The target is the archaeal large ribosomal subunit protein uL29.

Target sequence: MAKSTAELRGLSVPELEGRLVEIKSDLARERALIASGTRAEKPSKIRGMRRMVARILTIISNKKAGVKVLK

Starting nanobody (VHH), numbered sequentially along the chain: DVQLVESGGGLVQPGGSLRLSCAASGRTSSRYSMGWFRQAPGKEREFVVAIDRRGRTNDAVSLEGRFTISRDNAKNTVYLQINSLRPEDTAVYYCASIELGFGPYFTGPDDFDYWGQGTLVTVSS

Folding the sequences together gives this model.
Amino acid sequence: MAKSTAELRGLSVPELEGRLVEIKSDLARERALIASGTRAEKPSKIRGMRRMVARILTIISNKKAGVKVLK
Amino acid sequence: DVQLVESGGGLVQPGGSLRLSCAASGRTSSRYSMGWFRQAPGKEREFVVAIDRRGRTNDAVSLEGRFTISRDNAKNTVYLQINSLRPEDTAVYYCASIELGFGPYFTGPDDFDYWGQGTLVTVSS
């Protein structure tokens, strides 16, 4: 988990936005499988996906704001 | 649904190297991420390394880069290269898979959907 945060911070905003689309798609599919009864719910997995979405959004925001703050 | 079969475990000398294999069969897809966990006697199962369908990897920092994962998508197989083996690396090594394309960032055993039977690695002292 700690190493993955460092890797994400090294990505450009467009790359981070692509990663965001990926995990949102995974989250939607996981929810659909649970709703259809195909897969048992794993709350920690859902929570982890949501946490990763939030982390990516925070990194994107910091990259955009970091340029302005440094002025 | 998905069957995972590990191989390559055994007895090794300290400082040696070992390569484990995990073959996936059944309902496999390009959306699966795969990884390795290990469990030493009396310890909890711990995350080692994982790889997603695009080759992106995440490894446990405490293992100091001694564990390298690779993936052969044509064979639905992942490999674990273990270098500079130490007696504390003695454990049962488990292959696991998670139905997420972004899965290498999930390191909890409860997050993974399918598990192999495990292969024992013993590092003599």

All structures and outcomes described here are computed rather than measured, and real binding may differ.

## Variant 1: Asp111Trp

With Asp111Trp applied to the starting design, our first baseline, predicted binding is maintained. The edit replaces a small acid in the binder's CDR3 loop with a large aromatic side chain. Neither design has a reliable placement on the target, so there are no contacts to compare, and the edit is set aside.

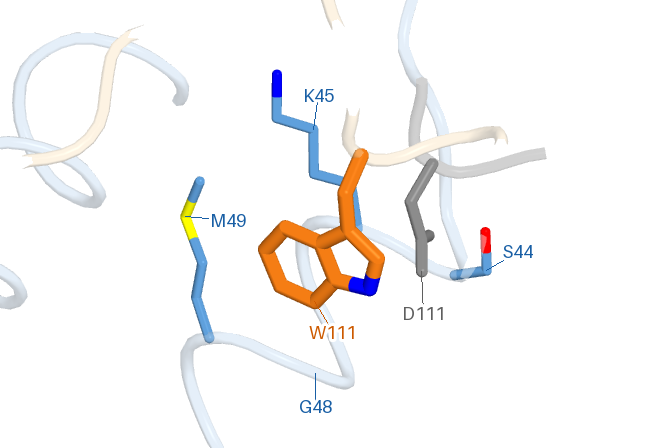
Asp111Trp, with the old side chain in gray, the new one in orange, and target Ser44, Lys45, Gly48 and Met49 in blue. Throughout, dashed lines are the polar contacts of just the one model drawn; the description keeps to bonds found in a majority of the models.

## Variant 2: Arg31Asp

Taken alone, the Arg31Asp variant is expected to bind about as tightly as the baseline. Reversing this charge in CDR1 leaves the binder's position as uncertain as before, so neither side chain can be assigned a partner. The binder keeps Arg31.

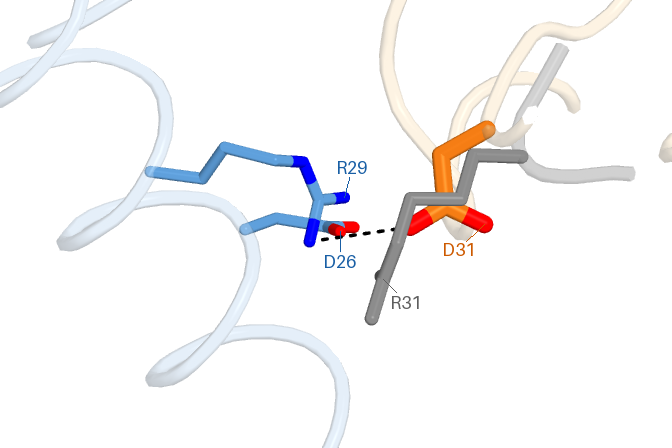
Arg31Asp, shown with target Asp26 and Arg29.

## Variant 3: Asp111Arg

With Asp111Arg installed, the nanobody is predicted to be an equivalent binder. An acid, an aromatic and a base have now occupied this CDR3 position, and none gives a well-defined complex. Asp111 stays in the baseline.

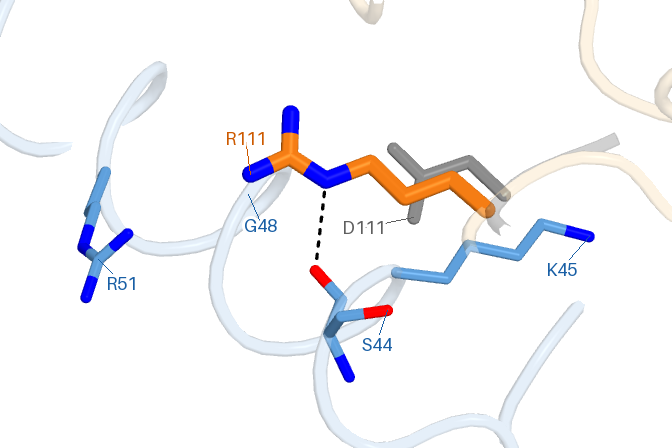
Asp111Arg, shown with target Ser44, Lys45, Gly48 and Arg51.

## Variant 4: Leu100Lys

Set against the baseline, the Leu100Lys variant is computed to bind more weakly. A branched hydrophobic side chain in CDR3 gives way to a flexible, positively charged one. Both complexes are too uncertain for contacts to explain the loss, and the binder retains leucine.

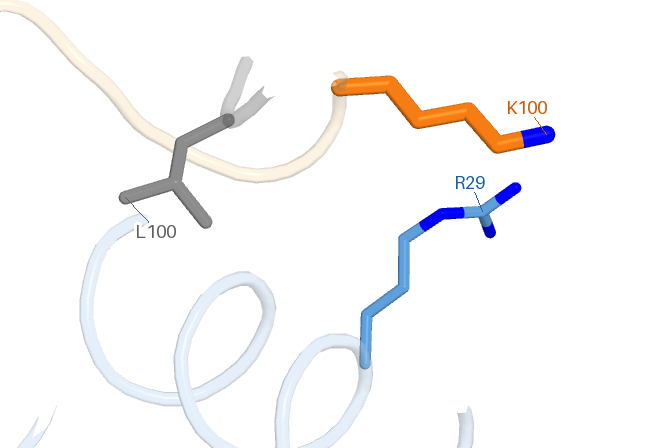
Leu100Lys and target Arg29, with the old binder laid onto the new pose.

## Variant 5: Asp113Ala

With Asp113Ala applied, modelled binding is reduced. The edit removes a carboxylate from CDR3 and, like Leu100Lys, makes the loop more positive. That may be unwelcome on a target rich in lysine and arginine, although no dependable structure supports the inference. The edit is dropped.

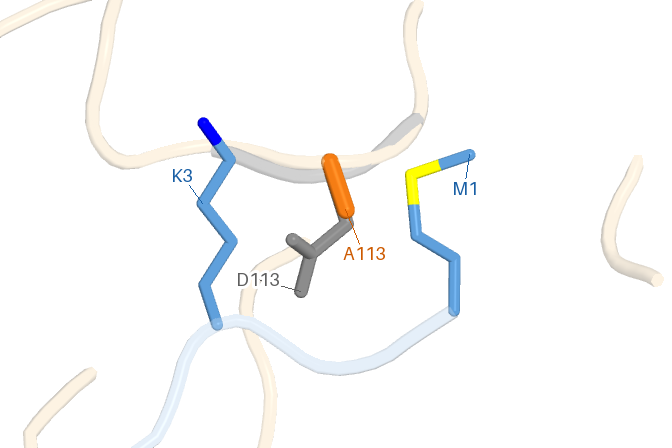
Asp113Ala and target Met1 and Lys3, with the old binder superimposed on the new pose.

## Variant 6: Leu100Arg

On its own, the Leu100Arg variant is predicted to bind less tightly than the baseline. The binding geometry is still unresolved. Since lysine and arginine both fall short of leucine, this CDR3 position plausibly prefers a hydrophobic side chain or disfavors positive charge. Leu100 remains.

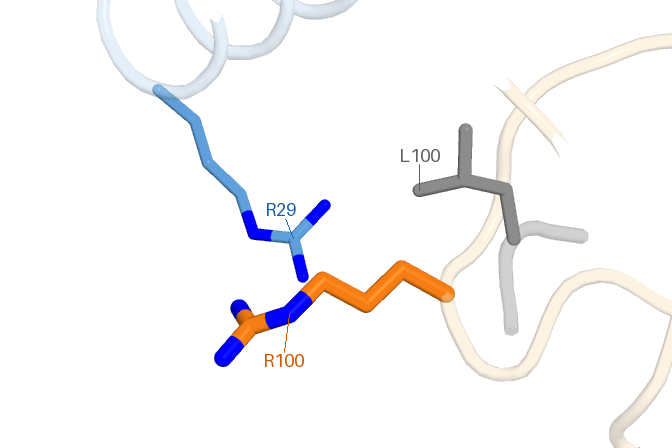
Leu100Arg and target Arg29, with the old binder overlaid on the new pose.

## Variant 7: Phe106Leu

With Phe106Leu installed, the nanobody is expected to be a comparable binder. This CDR3 edit removes an aromatic ring while preserving hydrophobic character. Because neither design docks convincingly, the tie says little about what the ring could do in a formed interface. The baseline is unchanged.

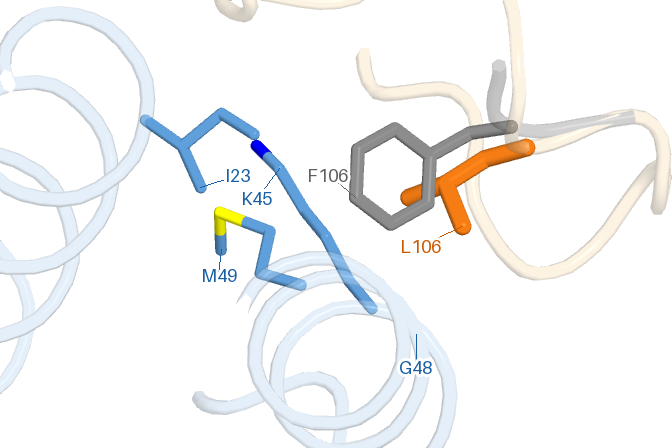
Phe106Leu, shown with target Ile23, Lys45, Gly48 and Met49.

## Variant 8: Gly101Phe

Compared with the baseline, the Gly101Phe variant is predicted to bind more tightly. A credible complex now emerges. The new CDR3 phenylalanine lies against Glu22, Ser25 and Asp26 on a target helix and makes a backbone hydrogen bond with Asp26.

Even polar helical residues offer carbon atoms for a ring to cover. Replacing glycine also restricts the backbone, which may help the loop settle into one shape. Either effect could contribute, and this variant becomes the baseline.

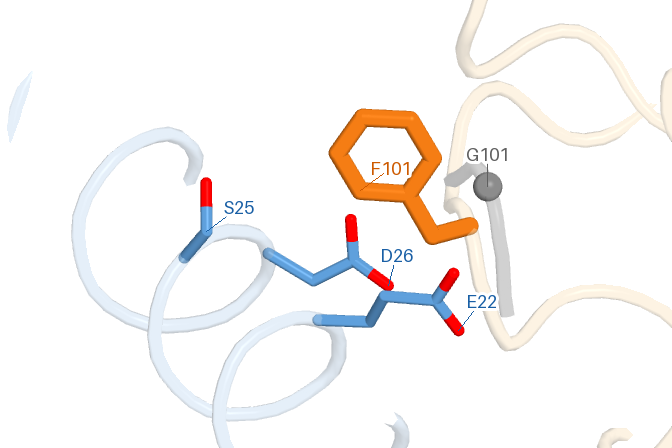
Gly101Phe, shown with target Glu22, Ser25 and Asp26.

## Variant 9: Gly108Asn

With Gly108Asn applied, predicted binding is enhanced. The CDR3 glycine has no consistent partner, and the asparagine only grazes target Ser44. More changes elsewhere: binder Phe106 and Asp111 both come to rest against target Lys45, while binder Tyr105 leaves target Leu8. The benefit therefore seems indirect, perhaps arising from a change in loop shape. The edit is carried forward.

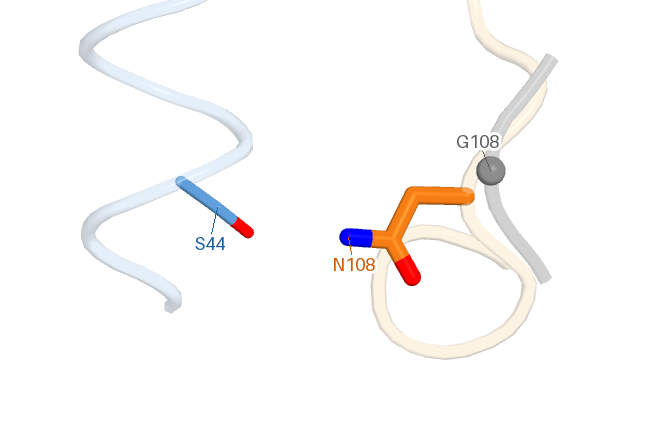
Gly108Asn, shown with target Ser44.

## Variant 10: Phe106Asn

Taken alone, the Phe106Asn variant is expected to bind less tightly than the baseline. The CDR3 phenylalanine covers target Lys45, Gly48 and Met49, a helical patch where glycine leaves room between long side chains. With asparagine, the binder no longer has a reliable placement. A small polar amide is probably a poor substitute on this largely nonpolar surface, and Phe106 is kept.

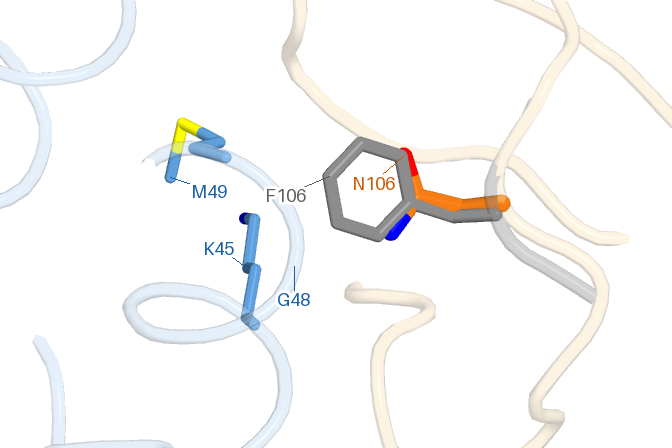
Phe106Asn, shown with target Lys45, Gly48 and Met49.

## Variant 11: Phe101Leu

With Phe101Leu installed, the nanobody is modelled as an equivalent binder. Leucine preserves the contact with target Glu22 and the backbone hydrogen bond with target Asp26, but loses the packing against Asp26. Its CDR3 neighbors adjust: Leu100 parts from target Lys45 and Met49, and Phe102 exchanges target Glu22 for Leu8. An aromatic ring thus appears dispensable at position 101, but with no gain the baseline keeps phenylalanine.

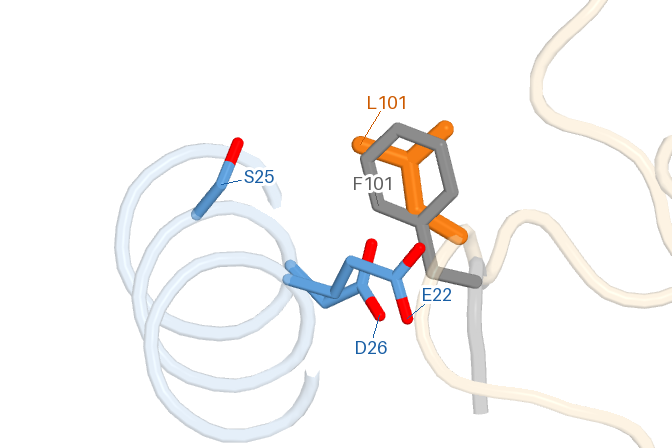
Phe101Leu, shown with target Glu22, Ser25 and Asp26.

## Variant 12: Phe112Trp

Against the baseline, the Phe112Trp variant is computed to bind more tightly. The CDR3 phenylalanine has a backbone hydrogen bond with target Lys42, whereas tryptophan only brushes that loop residue. Next door, however, binder Asp111 gains a backbone hydrogen bond with target Lys45. Tryptophan's own contacts do not explain the improvement, though its larger ring may reposition the adjoining chain. Trp112 joins the baseline.

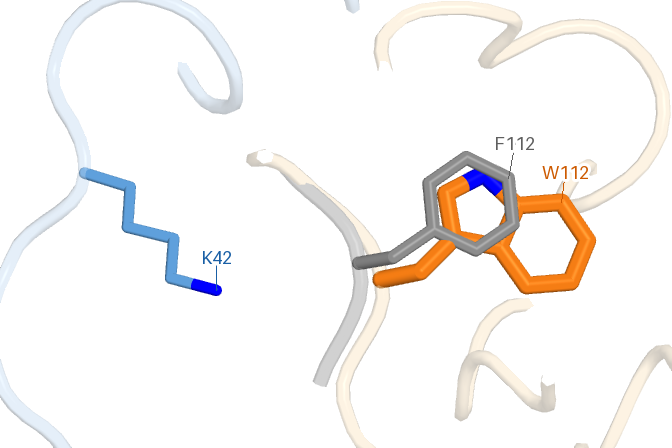
Phe112Trp, shown with target Lys42.

## Variant 13: Arg56Ser

With Arg56Ser applied, binding is predicted to strengthen. The CDR2 arginine has mixed surroundings: it forms a salt bridge with target Glu22 but also presses against the similarly charged target Arg19. Serine instead hydrogen-bonds to target Glu7.

Binder Arg54 takes over the bridge to Glu22, along with the proximity to Arg19, and binder Thr57 gains a backbone hydrogen bond with target Lys3. In exchange, binder Val61 leaves Lys3, and binder Phe102 loses its contact with target Ile56 and its backbone hydrogen bond with target Asp26. Less crowding of positive charge in CDR2 may account for the net benefit. The edit is retained.

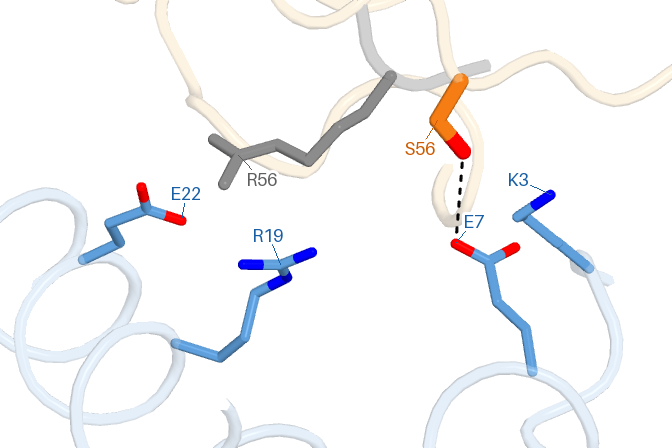
Arg56Ser, shown with target Lys3, Glu7, Arg19 and Glu22.

## Variant 14: Phe101His

By itself, the Phe101His variant is expected to bind more tightly than the baseline. Histidine keeps this CDR3 position's packing against target Glu22 and Asp26, as well as the backbone hydrogen bond, and adds a side-chain hydrogen bond to Asp26. Leucine merely matches phenylalanine here, so the advantage likely comes from a ring that can both cover the helix and donate a hydrogen bond to a carboxylate. His101 enters the baseline.

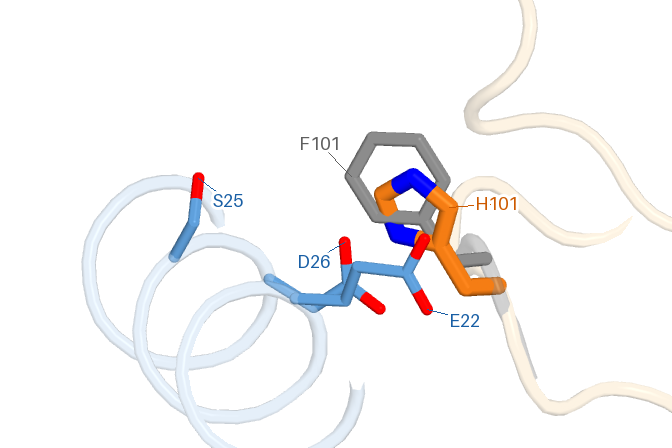
Phe101His, shown with target Glu22, Ser25 and Asp26.

## Variant 15: Tyr105Gln

With Tyr105Gln installed, the nanobody is predicted to be an inferior binder. The CDR3 tyrosine rests against target Lys3 and Met52. Glutamine still reaches Met52 and both touches and hydrogen-bonds to target Ser4, but it gives up Lys3, as do binder Thr57, Asn58 and Pro104. The ring may hold the target's N-terminal segment against both CDR2 and CDR3, a role the new hydrogen bond apparently cannot replace. Tyr105 stays.

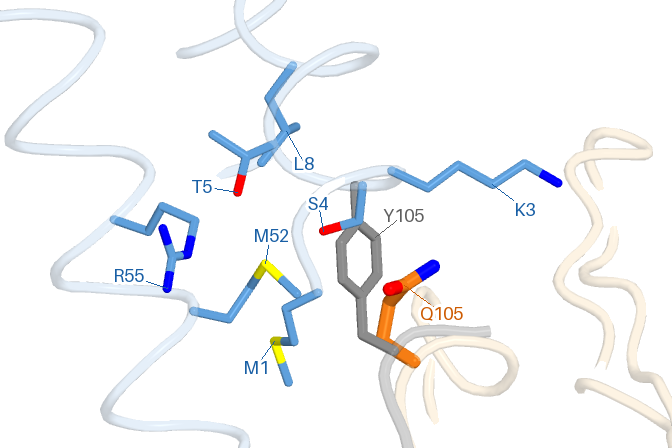
Tyr105Gln, shown with target residues including Lys3, Ser4 and Met52.

## Variant 16: Phe106Leu

Relative to the present baseline, the Phe106Leu variant is computed to bind far more weakly. Phenylalanine spans target Lys45, Gly48 and Met49, whereas leucine reaches only Gly48. Binder Thr57 and Pro104 also lose target Lys3, and binder Phe102 loses target Glu22, although binder Tyr105 picks up target Ser4.

Together with the asparagine result, this suggests that the patch needs a broad, flat side chain as well as a hydrophobic one. The same edit is neutral in variant 7, presumably because that design has no settled interface to disrupt. Phe106 is retained.

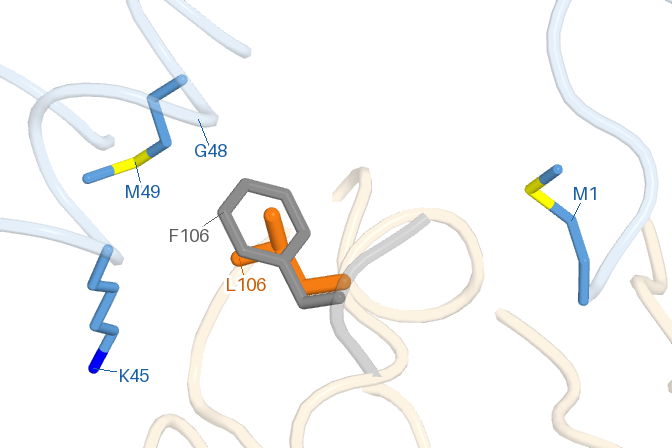
Phe106Leu, shown with target Met1, Lys45, Gly48 and Met49.

## Variant 17: Arg54Lys

With Arg54Lys applied, modelled binding is maintained. Lysine preserves the CDR2 salt bridge with target Glu22 and remains near the positive charge of target Arg19, though it no longer lies against that residue. Either base seems adequate here, and the baseline keeps Arg54.

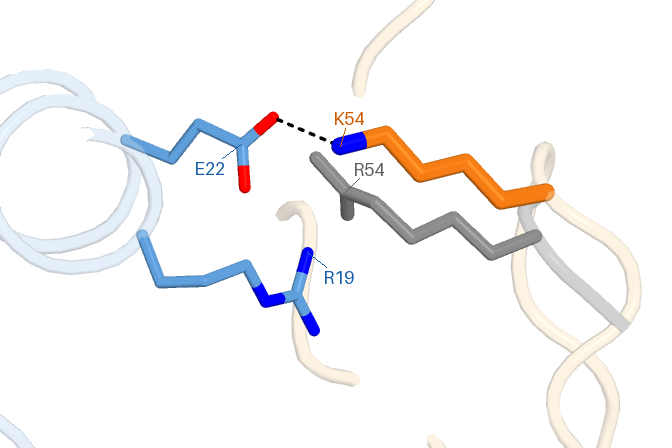
Arg54Lys, shown with target Arg19 and Glu22.

## The resulting design and the target's preferences

The best design is variant 14, which carries Arg56Ser + Gly101His + Gly108Asn + Phe112Trp relative to the start. It is predicted to bind far better than the starting nanobody, through a confidently modelled interface.

Final sequence: DVQLVESGGGLVQPGGSLRLSCAASGRTSSRYSMGWFRQAPGKEREFVVAIDRRGSTNDAVSLEGRFTISRDNAKNTVYLQINSLRPEDTAVYYCASIELHFGPYFTNPDDWDYWGQGTLVTVSS

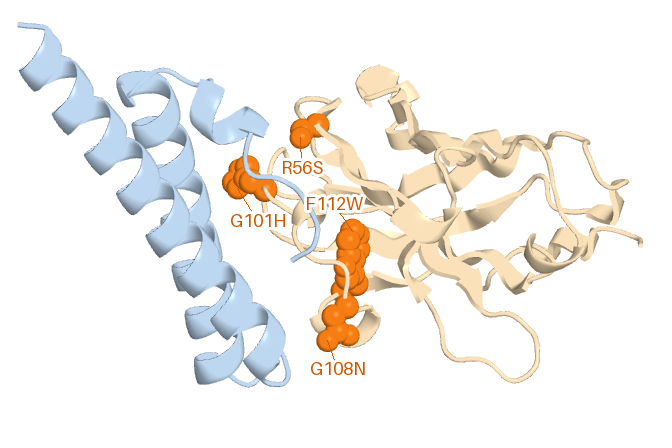
The whole final complex, with the target in pale blue, the binder in pale orange and the side chains that differ from the start as orange spheres.

The predictions favor a binder whose CDR3 spreads nonpolar side chains over the target's helices. The evidence is strongest for aromatic rings at binder Phe106, over target Lys45, Gly48 and Met49, and at binder Tyr105, against target Lys3 and Met52. Binder Leu100 and Phe102 extend this surface to target Met49 and Ile23, respectively. At binder position 101, the best side chain tried is histidine, which combines packing with a hydrogen bond to target Asp26. Binder Asn108 and Trp112 seem to help indirectly, although the final model does show a backbone hydrogen bond between Trp112 and target Lys42.

Around this center, the predictions favor complementary charges. Binder Arg31 pairs with target Asp26, and binder Arg53 and Arg54 with target Glu22, with lysine serving equally at position 54. Binder Glu99 bridges to target Arg29 and Arg39, and binder Asp113 to target Arg39, Lys42 and Lys45. At binder position 56, a small polar serine suits target Lys3 and Glu7.

The choices to avoid in the binder, according to these predictions, are a positive charge at 100, arginine at 56, glycine at 101 or 108, loss of the acid at 113, and removal of the aromatic ring at 105 or, above all, at 106.